# Side-chain swaps in a nanobody designed against a YjbQ family protein

The target was a bacterial YjbQ family protein: MEVVRLKSSKKIELIEITAKVFEFTRNYPEAKAVLIYVPHTTAGVLINENADPDVKRDLEAYLEQAVPKLPFRHLEGNSPAHVLSSLIGVSLSIPLEKGKPVLGTWQGIYFAEFDGPRERKVYLTVL

Starting nanobody (both chains numbered sequentially, with no antibody scheme): EVQLVESGGGVVQPGGSLRLSCAASGFTSSLKYMYWYRQAAGIERELIASINFADIKNYVDSVKGRFTISRDNSENTMYLQMNSLRAEDTGLYYCTAKIFQFEGTTLTGTKWYWGQGTLVTVSS

In silico complex, binder last:
Amino acid sequence: MEVVRLKSSKKIELIEITAKVFEFTRNYPEAKAVLIYVPHTTAGVLINENADPDVKRDLEAYLEQAVPKLPFRHLEGNSPAHVLSSLIGVSLSIPLEKGKPVLGTWQGIYFAEFDGPRERKVYLTVL
Amino acid sequence: EVQLVESGGGVVQPGGSLRLSCAASGFTSSLKYMYWYRQAAGIERELIASINFADIKNYVDSVKGRFTISRDNSENTMYLQMNSLRAEDTGLYYCTAKIFQFEGTTLTGTKWYWGQGTLVTVSS
Repeated sequence: MEVVRLKSSKKIELIEITAKVFEFTRNYPEAKAVLIYVPHTTAGVLINENADPDVKRDLEAYLEQAVPKLPFRHLEGNSPAHVLSSLIGVSLSIPLEKGKPVLGTWQGIYFAEFDGPRERKVYLTVL
Repeated sequence: EVQLVESGGGVVQPGGSLRLSCAASGFTSSLKYMYWYRQAAGIERELIASINFADIKNYVDSVKGRFTISRDNSENTMYLQMNSLRAEDTGLYYCTAKIFQFEGTTLTGTKWYWGQGTLVTVSS
């Protein structure tokens, strides 16, 4: 199992981890899949386009305003981050072929911060 | 510091060929993500080709079969071979690179670098 360490600098931030996933999986040429797991209740992981920086910016802008203002009762005041973590999800399974994630055209893997700035972890393991 | 410089643009007749070069400095590994964009007058920039650290290449449909992206890591240079050029291929061609940012071993994000562009004109 590999641990990827990240540091976010904004409340909402997508940080691409595609290269870290490839660096890990190339050591396992016979593995069938990689599991990517975010062990946090206020962060997530997703796949989206990594070839145009405006896609990242647009996603971040949407996520900053995506959760309606509700009379949240959580005393820490970060209920929108918990909502986004639940909606986006905290894990991905990606097929591997000869140690390479089978990604479609311009797909990238993003860690999603919803309650930054924070130091975070992502776990990588092969199956 | 990463610096990207394009060359090889010029004037060519329809059906002709050009080879663009993107000389890069400041890259420290073969894990680089590099891209070609183009911009015609009055139109937003269009991503046309990419190459990743594992030499996996992608193209938009409008250039598939005509354009080929390649990279020479020993020369720290990326290329775009453009064949069967058409008038609609006219524009300013940019190379770009995406570099991962770290504090020590901790990933903090990515940074995009852009070249100045090289002009390609396809006219009869």

All structures were computed, and the effect of each swap was inferred from those predictions rather than measured.

Design 1. Under T106V, the predicted interaction with the target was essentially unaffected. Binder Thr106, in CDR3, lay against Leu6 and Lys7 of a target strand. Valine kept that footing and reached target Arg5, while binder Leu107 gained contact with target Leu6. The two side chains have similar branched shapes, so the threonine hydroxyl probably contributed little. The starting nanobody remained the baseline.

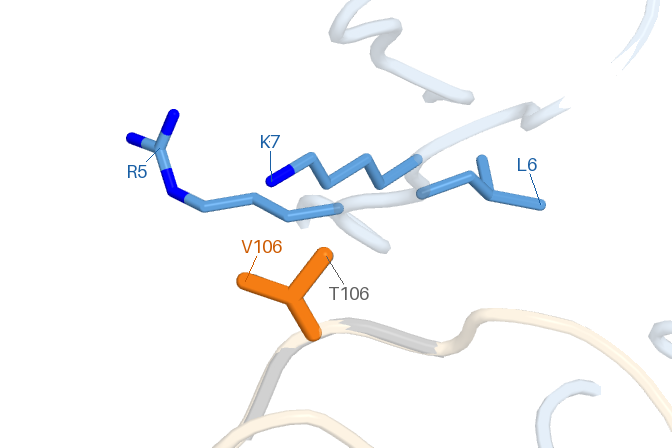
T106V beside target Arg5, Leu6 and Lys7, with the old side chain in gray, the new one in orange and target residues in blue. In every panel, a dashed line is a polar contact in that particular model; the text goes by what most predictions agree on, which may be fewer bonds.

Design 2. What L107Y did to predicted binding was weaken it severely. Binder Leu107, in CDR3, made backbone-to-backbone hydrogen bonds with target Arg5 and Lys7 and rested against target Ile15 and Ile17. With tyrosine, the complex could not be modelled reliably. A long, rigid ring with a polar tip may have fitted poorly beside the isoleucines and disturbed the backbone pairing. Leucine was retained.

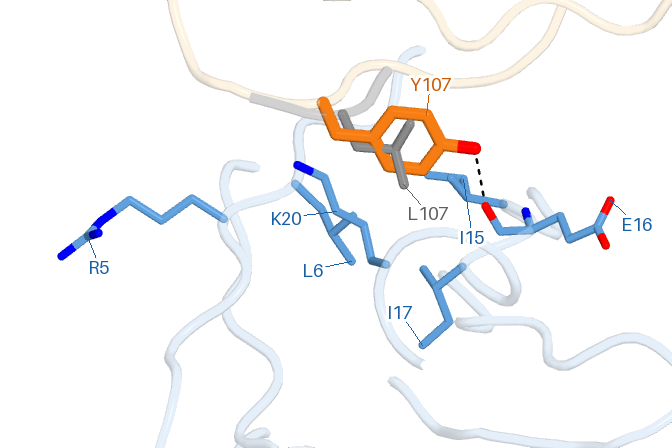
L107Y with target Arg5, Leu6, Ile15, Glu16, Ile17 and Lys20.

Design 3. For T108P, the computed effect on binding was strongly unfavorable. Binder Thr108, in CDR3, only grazed target Lys7, Glu13 and Ile15, yet the proline variant had no dependable placement on the target. Proline restricts the backbone and lacks an amide hydrogen, so it plausibly distorted the segment that paired binder Leu107 with the target strand. The baseline was unchanged.

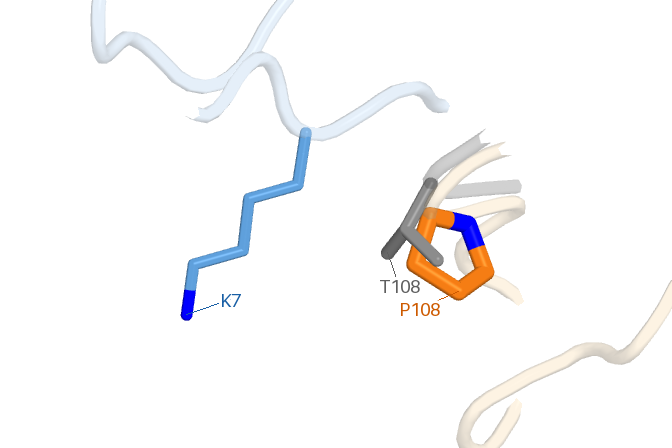
T108P with target Lys7.

Design 4. Under K98R, interaction with the target was predicted to be disfavored. Binder Lys98, in CDR3, formed a salt bridge with target Glu16 and a hydrogen bond to the backbone of target Asn50. Arginine preserved both. In addition, binder Tyr33 met and hydrogen-bonded to target Glu16, and binder Leu107 reached target Leu6. The contacts therefore did not explain the decline, although the broader guanidinium group may have fitted less comfortably. Lysine was kept.

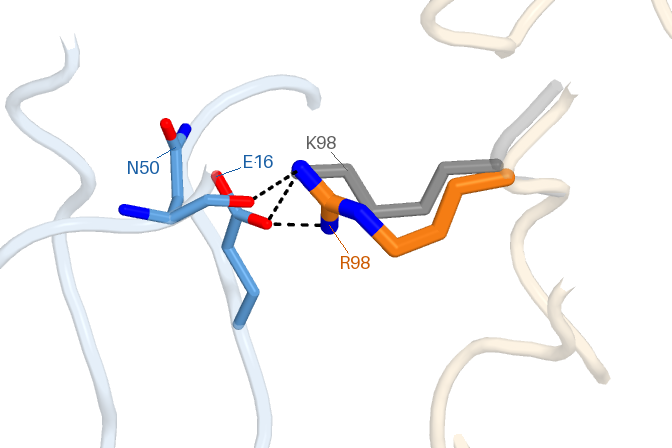
K98R with target Glu16 and Asn50.

Design 5. L107V left modelled binding about where it was. Valine maintained the CDR3 backbone hydrogen bonds to target Arg5 and Lys7, but its contacts shifted from target Ile15 and Ile17 to Leu6 and Lys20. A smaller aliphatic residue apparently sufficed, perhaps because valine suits an extended backbone and still offers a nonpolar surface. The swap was not carried forward.

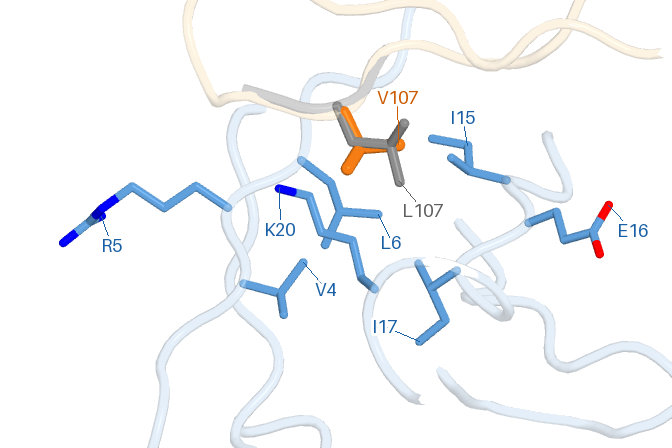
L107V with target Val4, Arg5, Leu6, Ile15, Glu16, Ile17 and Lys20.

Design 6. The predicted effect of T110H on binding was negligible. Binder Thr110, in CDR3, had only marginal contact with target Glu16, whereas histidine leaned against target Lys56. Elsewhere, binder Tyr33 gained a hydrogen bond to target Asn50, and binder Ala54 met target Phe22. These additions brought no evident net benefit, and the baseline kept threonine.

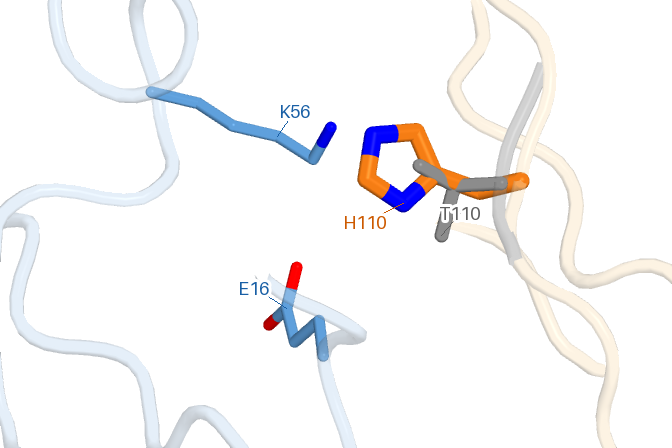
T110H with target Glu16 and Lys56.

Design 7. Under G109S, the modelled interaction with the target was favored. Glycine and serine alike merely brushed target Ile15 from this CDR3 position. The gains arose elsewhere: binder Leu31 met target Ala19, binder Tyr33 hydrogen-bonded to target Asn50, and binder Phe53 reached target Thr18. Serine allows less backbone freedom than glycine, so it may have steadied the loop and helped the other loops settle. This design became the baseline.

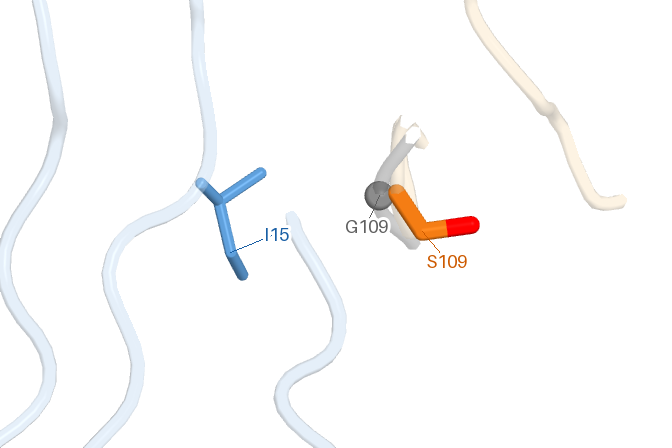
G109S with target Ile15.

Design 8. L107R sharply weakened predicted binding. In the baseline, binder Leu107 still paired with the backbone of target Arg5 and Lys7 and sat against target Ile15 and Ile17. With arginine, no trustworthy arrangement of the complex emerged. A long, charged side chain probably suited this nonpolar patch poorly, in line with the result for bulky, polar-tipped tyrosine. The swap was discarded.

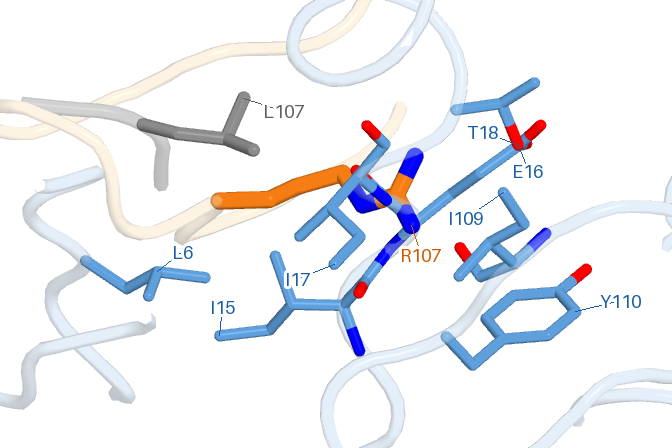
L107R laid onto the earlier design's pose, with target Leu6, Ile15, Glu16, Ile17, Thr18, Ile109 and Tyr110.

Design 9. For K98G, the expected effect on binding was highly unfavorable. Glycine removed the CDR3 side chain that had linked target Glu16 to the backbone of target Asn50, and the nanobody could no longer be positioned with confidence. Added loop flexibility may have compounded the loss. Together with K98R, this suggested that the site called for both a positive charge and the particular shape of lysine. The baseline stood.

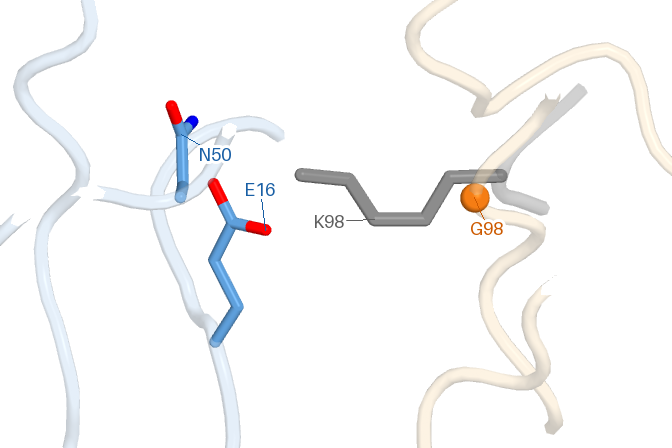
K98G with target Glu16 and Asn50.

Design 10. Under L31H, the computed interaction was largely unaffected. Binder Leu31, in CDR1, touched Ala19 and Glu23 on a target helix. Histidine stayed against Ala19 and formed a hydrogen bond with Glu23. Such a bond competes with water, which may be why it was worth no more than the contact it replaced. Leucine stayed in the baseline.

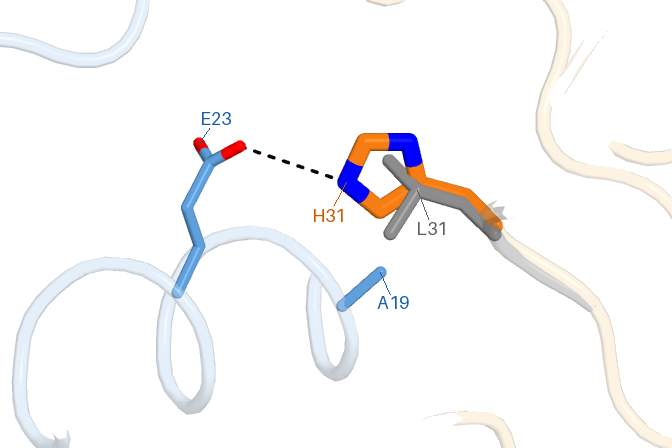
L31H with target Ala19 and Glu23.

Design 11. What W112F did to modelled binding was weaken it greatly. Binder Trp112, in CDR3, lay against target Ala51 and Pro53, and phenylalanine touched the same residues, so the contact partners alone did not account for the drop. The larger indole ring may have covered this nonpolar surface more completely or given the loop better support. Tryptophan was retained.

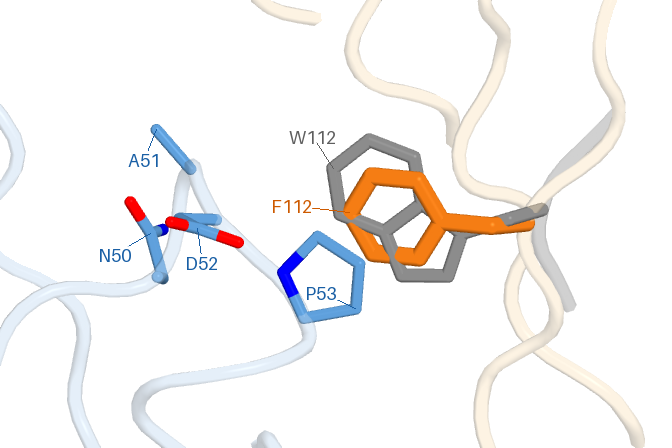
W112F with target Asn50, Ala51, Asp52 and Pro53.

Design 12. The predicted effect of F100Y on binding was favorable. Binder Phe100, in CDR3, rested on target Glu16 and Ala19. Tyrosine preserved those contacts and added hydrogen bonds to target Glu16 and to the backbone of target Thr18 and Ala19. Backbone groups at the start of a helix often lack internal partners, so the hydroxyl probably satisfied them without sacrificing the fit of the ring. The baseline became G109S+F100Y.

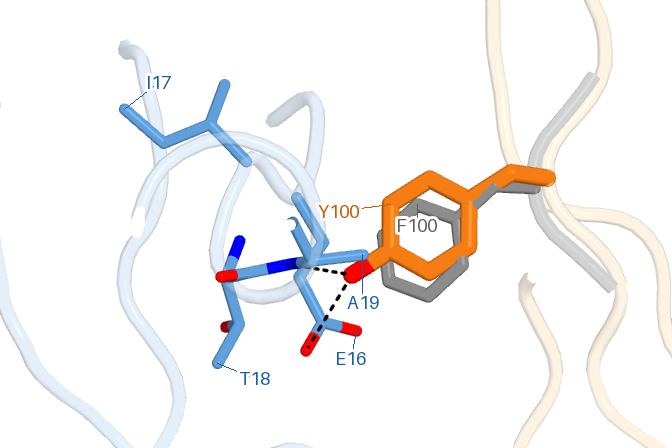
F100Y with target Glu16, Ile17, Thr18 and Ala19.

Design 13. Under E103Y, interaction with the target was predicted to be about the same. Binder Glu103, in CDR3, formed a salt bridge with target Lys7, whereas tyrosine found no consistent partner. That ion pair thus seemed to contribute little, as is common for charges that remain well hydrated. The swap was not adopted.

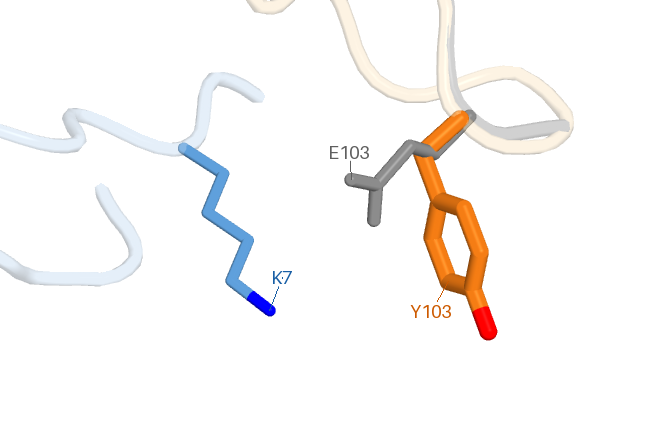
E103Y with target Lys7.

Design 14. T108L strengthened predicted binding. Binder Thr108 had only skimmed target Lys7, Glu13 and Ile15, but leucine settled against Lys7. Neighboring binder Ser109 gained a hydrogen bond to target Glu13, while binder Ala54 lost contact with target Phe22. Leucine plausibly covered the aliphatic stem of the lysine while, unlike proline, leaving the CDR3 backbone free to follow the target strand. The baseline became G109S+F100Y+T108L.

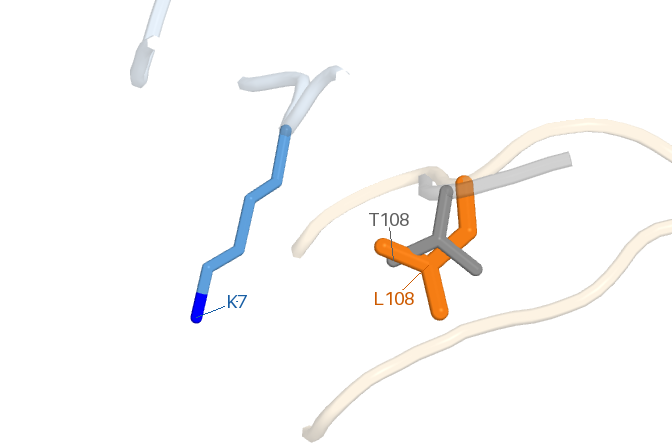
T108L with target Lys7.

Design 15. For L107F, the computed effect on binding was unfavorable. Phenylalanine kept the backbone pairing with target Arg5 and Lys7 and the contact with target Leu6, but exchanged target Ile15 and Ile17 for Val4 and Lys20. Binder Leu31 also parted from target Glu23, and binder Phe102 from target Lys20. Because valine had left the isoleucines without penalty, the likelier cause was the bulk of the ring, which may have unsettled contacts along the helix. The baseline kept leucine.

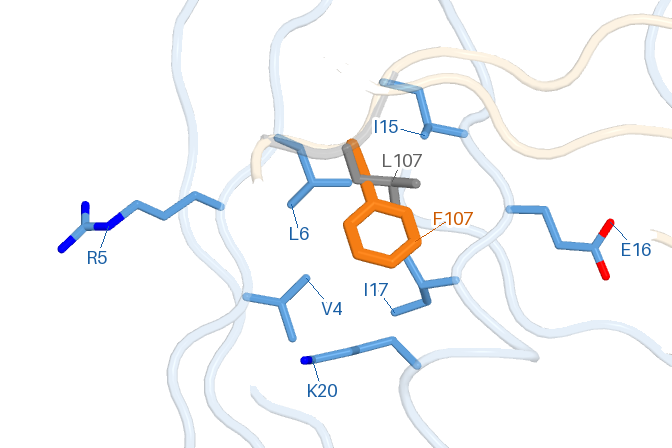
L107F with target Val4, Arg5, Leu6, Ile15, Glu16, Ile17 and Lys20.

The best design overall was G109S+F100Y+T108L. It was predicted to bind far better than the starting nanobody, and its interface was modelled with confidence.

Final sequence: EVQLVESGGGVVQPGGSLRLSCAASGFTSSLKYMYWYRQAAGIERELIASINFADIKNYVDSVKGRFTISRDNSENTMYLQMNSLRAEDTGLYYCTAKIYQFEGTTLLSTKWYWGQGTLVTVSS

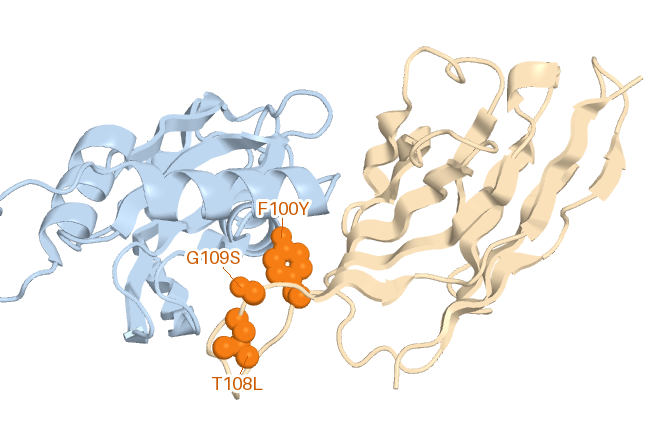
The whole final complex, with the target in pale blue, the binder in pale orange and the side chains changed by G109S+F100Y+T108L as orange spheres.

The predictions favored a binder whose CDR3 paired with the target backbone at Arg5 and Lys7 through a compact aliphatic residue at binder position 107, either leucine or valine. They also favored binder Lys98 between target Glu16 and Asn50, and the broad ring of binder Trp112 over target Ala51 and Pro53. Modelled binding improved with a hydroxyl-bearing ring at binder position 100 facing the start of the target helix, a nonpolar leucine at 108 against target Lys7, and serine in place of glycine at 109. In the final model, binder Tyr100 retained its hydrogen bonds to the helix backbone, though not the bond to target Glu16.

Outside CDR3, binder Tyr33, Tyr35 and Tyr37 hydrogen-bonded to the target loop at Asn50 and Ala51. Binder Phe53 and Ile56 met target Phe22, and binder Leu47, Ser50 and Asn58 lay against target Trp106, but none of these positions was varied. The swaps tried at binder positions 31, 103, 106 and 110 made little predicted difference, even when they added a hydrogen bond or removed a salt bridge. The predictions favored avoiding aromatic rings or arginine at binder position 107, proline at 108, glycine or arginine at 98, and a smaller ring at 112.